Nanobody mutants against a cupin type-2 domain-containing protein

The target was a cupin type-2 domain-containing protein from the Terrabacteria group.

Target sequence: MADQSLVMKITDVPMKEMANGKFRDVFQITDETFGPDTKISAGQVWLAPDNTEGHLDVHDQDEAFYIISGHAQYYSDGEFIDVEPGDTVYCPAGSKHTFYTSDETLHLFWLIAGQWTTELADIKEEVDKGWNVVDGTTGWHLG

Starting nanobody, numbered sequentially like the target: EVQLVESGGGLVQAGGSLRLSCVASGITIEDSLLAWYRQPPGNERDWVATIFKDFIRYADSVKGRFTVSRDNAKNTLYLQMNSLEPEDTATYYCWDFLNEIWGQGTLVTVSS

Modelled complex:
């Protein structure tokens, strides 16, 4: 655990984009910053408009999402639930989950117990393509 | 372009001390999220410490023995290693999180 508080700007870490071009993430608190025994991992996600393919994620940790901006549908294990700014979402460990978007960018904060992990349950091809570092000052999520 | 150059590695006896340096260009150490990692022979890289402004966090295995610091005027990150043990033998790297750049590494060998 850190003895000190840390305030981290979005621009202090690289913005990474999934190969599909629809998902951008900043990993602000992880085992890379806090070590393998970190009690939490956290960051922020921007999901592009018109995400209808829905890359499912699954992991062994509970996760919380806080919706900063945008309207979207949260999907978990066969359930579709509308979300709006100000909502908090509880995602139980083992849930196959994603968000679907229409005409807005979804911007959210995510928090996972322990180390950040991901198992993209049904779109292995996109996982195998990896992440790209992008210029977060331009493009669809910043205008 | 961003470059990180580690130096100061060498052979040292158990119980000894060594200070590593990481000289940066293309970034400002004072404003950067940086880490030290080490790679023991035949093993993967292990996290050693992270520094960002006044925030510093250490791996449990080095806490109390290693100290991270920087000299902003020389744009240099340091790792002071005290009470060295044979298991500290590794190539030590500095890492810039924002640009995802490693240095070339500097070898530390701790003999018993």
């Amino acid at each position: 655990m850190a003895d000190q508080s840390l305030v981290m700007k979005i621009t202090d870490v690289p913005m990474k984009e999934m190969a599909n071009g629809k998902f951008r993430d900043v990993f602000q608190i992880t085992d890379e910053t806090f070590g393998p025994d970190t009690k939490i991992s956290a960051g922020q996600v921007w999901l592009a408009p018109d995400n209808t393919e829905g890359h499912l994620d699954v992991h062994d940790q509970d996760e919380a999402f806080y919706i900063i901006s945008g309207h979207a549908q949260y999907y978990s294990d066969g359930e579709f639930i509308d979300v709006e700014p100000g909502d908090t979402v509880y995602c139980p460990a083992g849930s196959k989950h994603t968000f679907y978007t229409s005409d807005e960018t979804l911007h959210l904060f995510w928090l996972i117990a322990g180390q950040w992990t991901t198992e993209l349950a049904d779109i292995k091809e996109e996982v195998d393509k990896g992440w790209n570092v992008v210029d977060g000052t331009t493009g669809w999520h910043l205008g | 372009e961003v470059q990180l150059v580690e130096s100061g590695g060498g052979l040292v006896q158990a119980g000894g001390s060594l200070r590593l340096s990481c000289v940066a260009s293309g970034i400002t150490i004072e404003d950067s999220l940086l880490a030290w990692y080490r790679q023991p022979p035949g093993n993967e890289r292990d996290w050693v410490a992270t520094i960002f402004k006044d925030f510093i966090r250490y791996a449990d295995s080095v806490k109390g023995r290693f100290t991270v610091s920087r000299d902003n005027a020389k744009n240099t990150l340091y790792l002071q290693m005290n009470s060295l043990e044979p298991e500290d033998t590794a190539t030590y790297y500095c890492w810039d999180f924002l640009n995802e750049i490693w240095g070339q590494g500097t070898l530390v060998t701790v003999s018993s």

All structures and binding effects described here came from computation, and none was measured.

With p.Arg57Leu in CDR2, predicted affinity fell sharply. Arg57 had lain against target Phe34 and hydrogen-bonded to its backbone, whereas the mutant could not be placed with confidence. Leucine's side chain cannot donate such a bond, which may explain the loss.

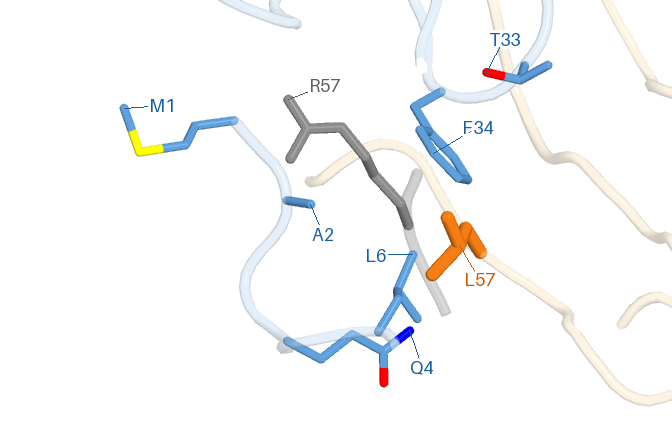
The p.Arg57Leu swap near target Thr33 and Phe34, with the old side chain gray, the new one orange and target residues blue. Here and below, any dashes link polar atoms that lie close in one sampled model; the text follows the consensus of the predictions, so the two can differ.

The CDR3 swap p.Phe97Ile left predicted affinity essentially unchanged and was not kept. Phe97 had rested on target Glu32, while isoleucine only grazed Pro14, Glu32 and Thr33. A new contact between binder Leu98 and target Asp12 may have compensated.

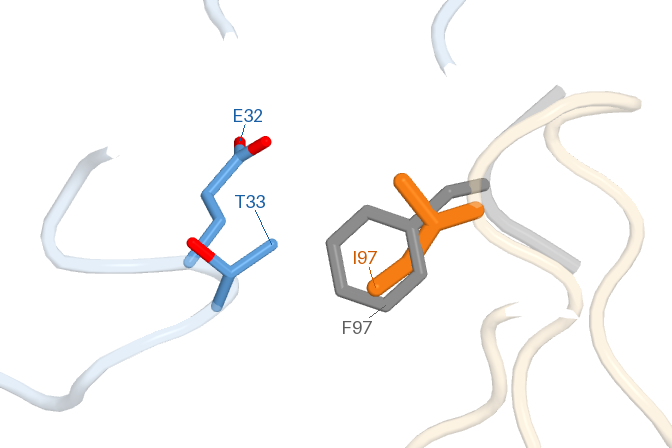
The p.Phe97Ile swap beside target Glu32 and Thr33.

The p.Ile56Ser mutant, in CDR2, scored level with the parent sequence, which was retained. Serine preserved the backbone hydrogen bond to target Gln4 and added a second bond to that residue, without evident benefit.

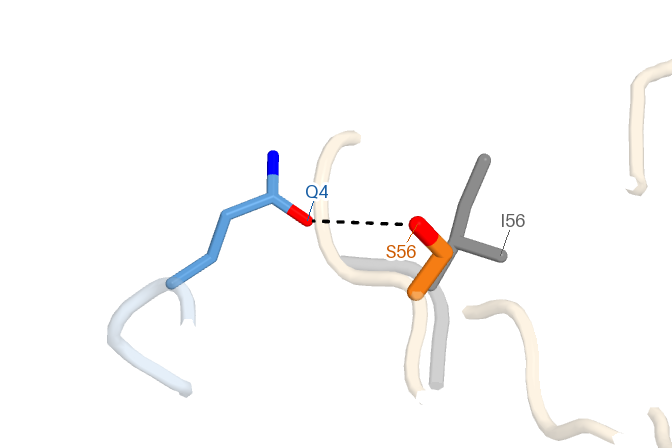
The p.Ile56Ser swap beside target Gln4.

Predicted affinity rose with p.Phe52Lys in CDR2, and this mutant became the parent sequence. Like phenylalanine, lysine packed against target Leu6 and Asp12, but it also formed a salt bridge with Asp12. Binder Leu33 and Leu98 gained contact with Asp12 too. Lysine probably suited the site because its hydrocarbon stem maintained packing while its amine paired with the carboxylate.

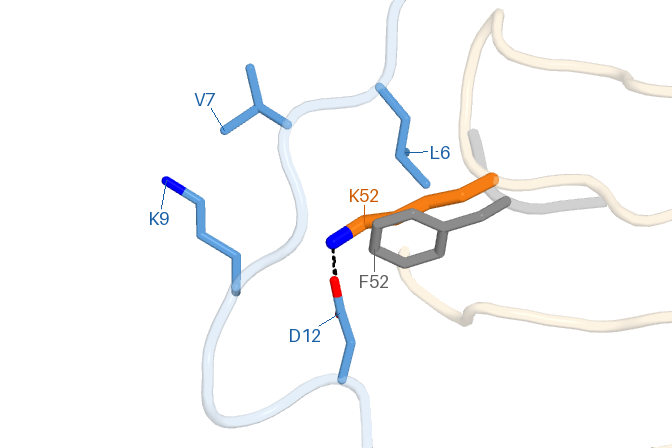
The p.Phe52Lys swap among target Leu6, Val7, Lys9 and Asp12.

On this new background, p.Ile56Ser was computed to be neutral and was not adopted. The backbone bond to target Gln4 again persisted alongside an added hydrogen bond, suggesting that the main chain mattered more here than the side chain.

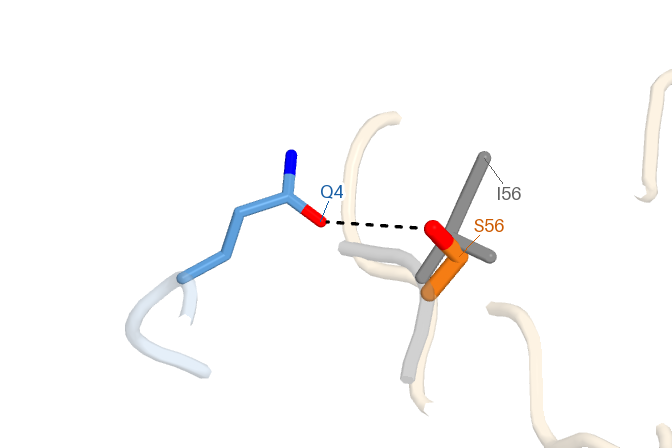
The p.Ile56Ser swap and target Gln4 in the Lys52 background.

Combining p.Thr50Leu and p.Ile56Ser in CDR2 was computed to be favorable, and both entered the parent sequence. Position 50 traded a hydrogen bond to the backbone of target Thr33 for packing on Thr33 and Phe34. Binder framework residue Trp47 now bonded to that backbone and gained contact with target Thr33 and Pro36, while Ser56 kept only the backbone bond to target Gln4. Because serine alone had been neutral, the gain probably came from leucine's larger nonpolar surface.

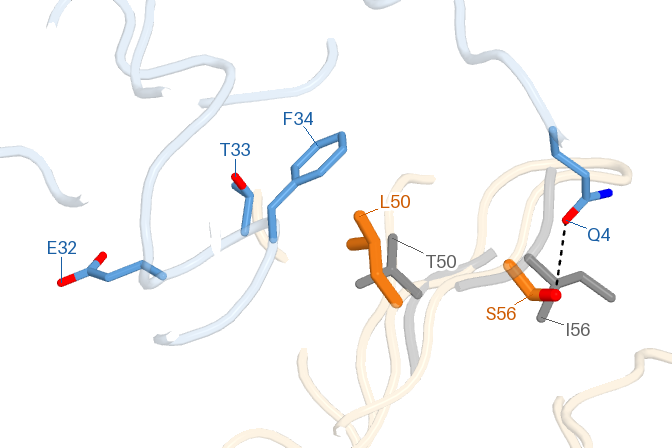
The p.Thr50Leu and p.Ile56Ser swaps with target Gln4, Glu32, Thr33 and Phe34.

The mutant carrying p.Leu33Glu in CDR1 and p.Phe55Asp in CDR2 ranked far lower. Leu33 had touched target Asp12, and Phe55 had covered target Gln4, Ser5, Leu6 and Phe34, but no reliable binding mode emerged after the swaps. Placing one carboxylate near Asp12 and another on a largely nonpolar patch could each have been costly.

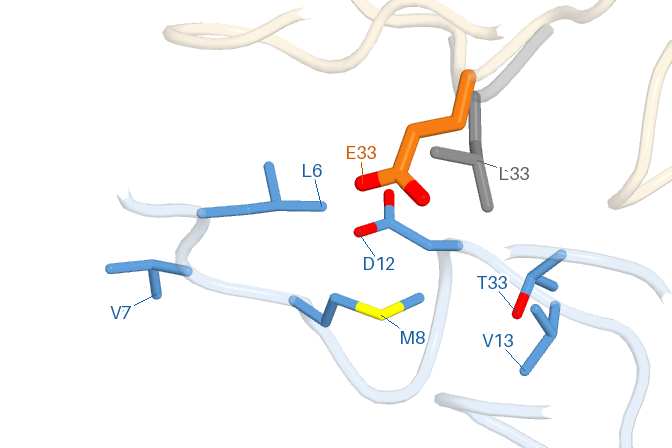
The p.Leu33Glu swap, overlaid on the earlier design's pose, near target Met8, Asp12 and Val13.

Together, p.Tyr58Val in CDR2 and p.Phe97Ile scored above the parent sequence and were carried forward. Neither residue at position 58 touched the target consistently. At position 97, packing shifted from target Glu32 and Thr33 to Val13 and Thr33, a plausible match for an aliphatic side chain. However, p.Phe97Ile had been neutral on an earlier background, so neither swap could be credited alone.

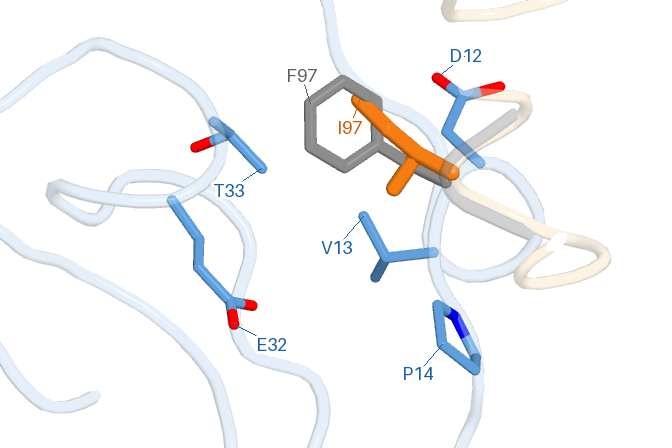
The p.Phe97Ile swap among target Val13, Pro14, Glu32 and Thr33.

Predicted affinity fell steeply when p.Asp54Ser in CDR2 was paired with p.Glu100Phe in CDR3. Asp54 had made a backbone hydrogen bond to target Gln4, and Glu100 had packed on target Pro14 and formed a salt bridge with Lys16. The mutant's placement was uncertain. Losing the charge pair was a plausible cause, though the swaps were not separated.

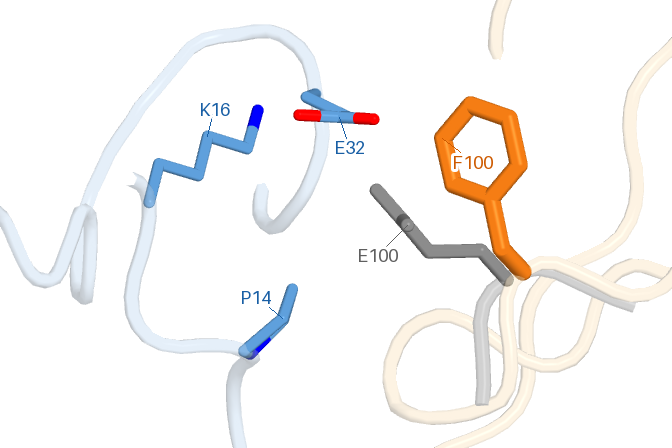
The p.Glu100Phe swap near target Pro14, Lys16 and Glu32.

The pair p.Leu50Ser and p.Lys52Met was computed to be strongly unfavorable. Ser50 hydrogen-bonded to the backbone of target Thr33 but gave up leucine's packing on Thr33 and Phe34, and binder Trp47 lost its own bond to that backbone. Met52 still touched target Leu6 and Asp12 but could form no salt bridge. Features of two earlier gains thus vanished together, and their separate costs were unresolved.

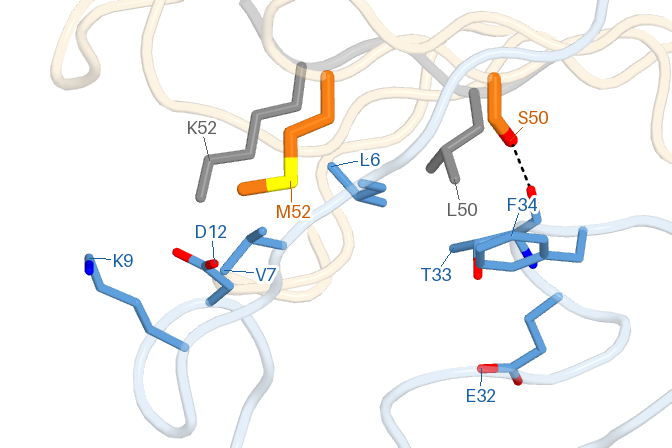
The p.Leu50Ser and p.Lys52Met swaps with target Leu6, Asp12, Thr33 and Phe34.

The p.Phe55Ser mutant scored below the parent sequence. Serine still touched target Gln4 and Leu6 and hydrogen-bonded to the Ser5 backbone, but it no longer reached Phe34. Binder Lys52 also left target Leu6. New contacts elsewhere apparently did not offset the lost nonpolar packing.

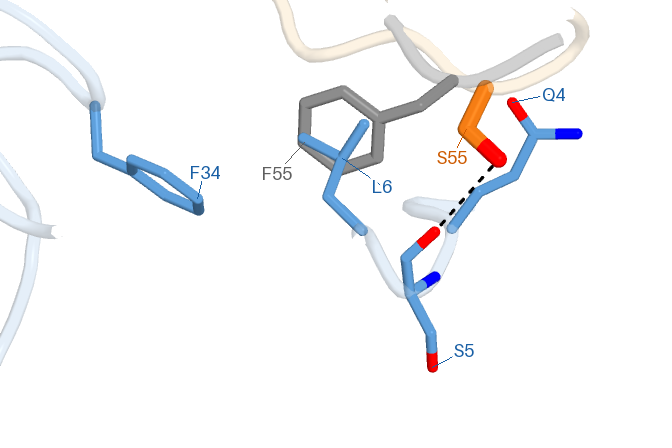
The p.Phe55Ser swap facing target Gln4, Ser5, Leu6 and Phe34.

With p.Phe55Asn, the design ranked lower. Asparagine hydrogen-bonded to target Gln4 and the Ser5 backbone but lost both Leu6 and Phe34, and binder Asp54 lost its bond to Gln4. Polar contacts again seemed a poor substitute for the ring, even with a new salt bridge from binder Arg57 to target Asp3.

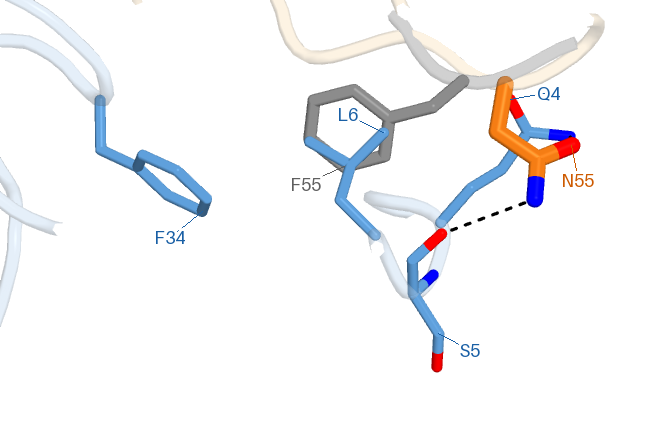
The p.Phe55Asn swap facing target Gln4, Ser5, Leu6 and Phe34.

Introducing p.Asp54Arg with p.Phe55Trp brought a large fall in predicted affinity. Tryptophan retained phenylalanine's packing partners and hydrogen-bonded to the backbone of target Gln4. However, Arg54 hardly reached Gln4, and binder positions 54 and 56 both lost their backbone bonds to it. Either bulky replacement may have displaced this stretch of CDR2.

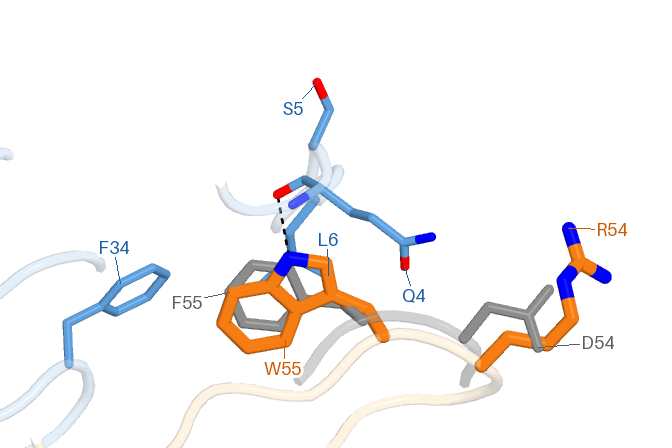
The p.Asp54Arg and p.Phe55Trp swaps near target Gln4, Ser5, Leu6 and Phe34.

The CDR3 mutant p.Leu98Glu scored far below the parent sequence. Leucine had packed on target Asp12 and Val13, whereas glutamate touched only Thr11. Repulsion from Asp12 and the loss of nonpolar contact with Val13 were likely contributors.

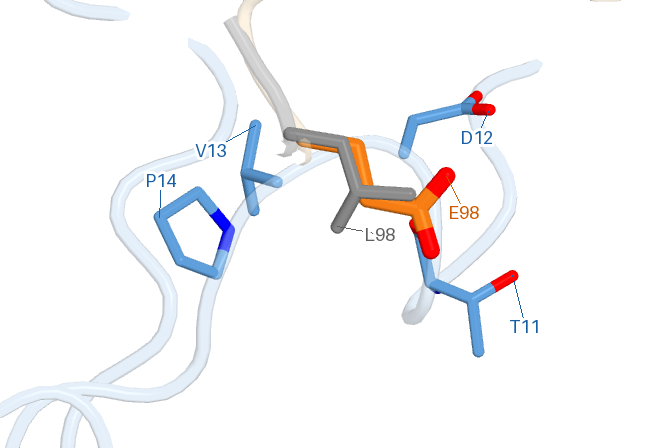
The p.Leu98Glu swap near target Thr11, Asp12, Val13 and Pro14.

The double swap p.Phe55Ala and p.Ser56Ala was computed to be unfavorable. Ala55 touched target Gln4 and Leu6 but not Ser5 or Phe34. Ala56 kept its backbone bond to Gln4, although binder Asp54 lost its own. The resemblance to the single swaps at position 55 suggested that removing the ring was the main cost, but a contribution from Ala56 was not excluded.

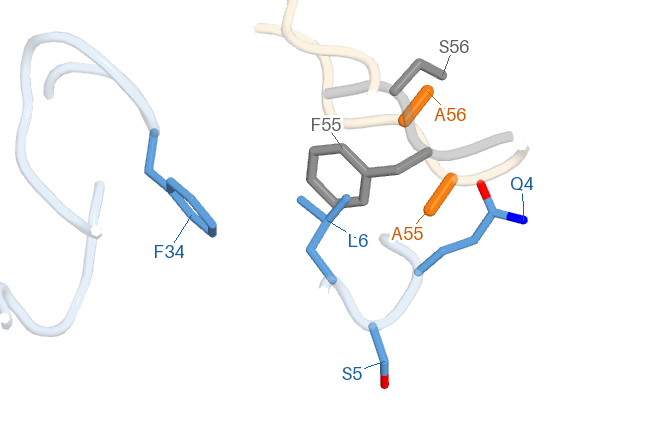
The p.Phe55Ala and p.Ser56Ala swaps beside target Gln4, Ser5, Leu6 and Phe34.

Predicted affinity fell markedly with p.Lys52Tyr. Tyrosine maintained packing on target Leu6 and Asp12 but replaced the salt bridge to Asp12 with a hydrogen bond. Together with the earlier comparison against phenylalanine, this suggested that the positive charge gave lysine its advantage.

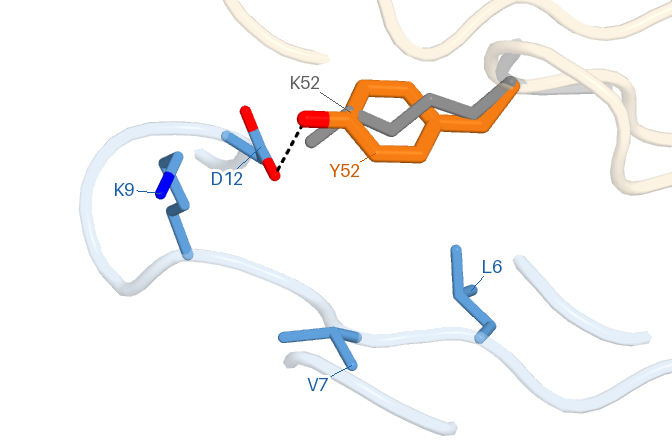
The p.Lys52Tyr swap among target Leu6, Val7, Lys9 and Asp12.

The p.Leu33Ile mutant ranked lower than the parent sequence. Isoleucine kept contact with target Asp12 and added Met8, while binder Lys52 gained a hydrogen bond to the backbone of target Val7 but stopped packing on Asp12. The differently branched side chain may have shifted Lys52, though the contacts did not clearly explain the decline.

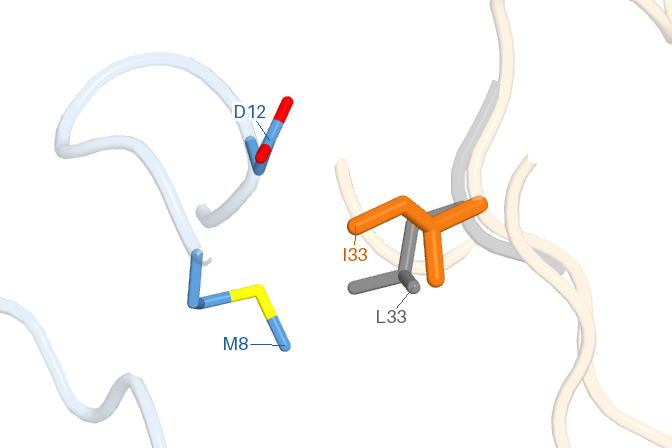
The p.Leu33Ile swap near target Met8 and Asp12, with the old binder overlaid on the new pose.

The best design carried p.Thr50Leu, p.Phe52Lys, p.Ile56Ser, p.Tyr58Val and p.Phe97Ile. Its predicted affinity was far above that of the starting nanobody, and its interface was modelled with moderate confidence.

Final sequence: EVQLVESGGGLVQAGGSLRLSCVASGITIEDSLLAWYRQPPGNERDWVALIKKDFSRVADSVKGRFTVSRDNAKNTLYLQMNSLEPEDTATYYCWDILNEIWGQGTLVTVSS

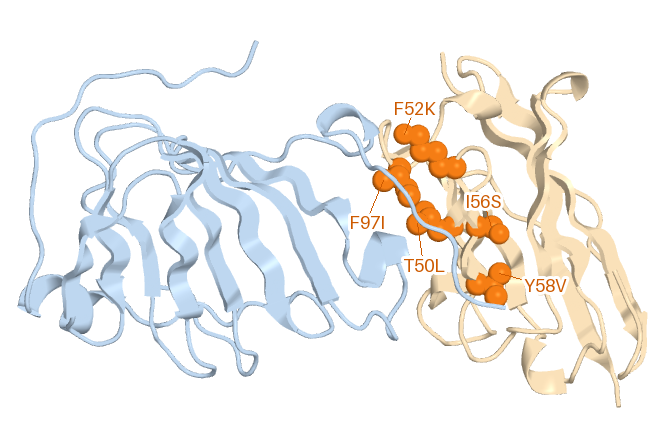
The whole final complex, with the target pale blue, the binder pale orange and side chains that differ from the start shown as orange spheres.

Overall, the predictions favored a binder that covered target Leu6, Val13, Thr33 and Phe34 with nonpolar surface and paired a positive charge with target Asp12. On the binder, this meant phenylalanine at 55, leucine at 33, 50 and 98, and lysine at 52. Arg57 and Trp47 supplied hydrogen bonds to the backbone of target Phe34 and Thr33, and the main chain at binder positions 54 and 56 held target Gln4. Binder Glu100 opposite target Lys16 appeared worth keeping, although it was never changed alone. Position 56 accepted isoleucine or serine, and Ile97 was favored only when introduced with Val58. The predictions argued against acidic side chains near target Asp12, uncharged residues at binder position 52, leucine at 57, and small or polar residues at 55, where added hydrogen bonds did not make up for lost packing.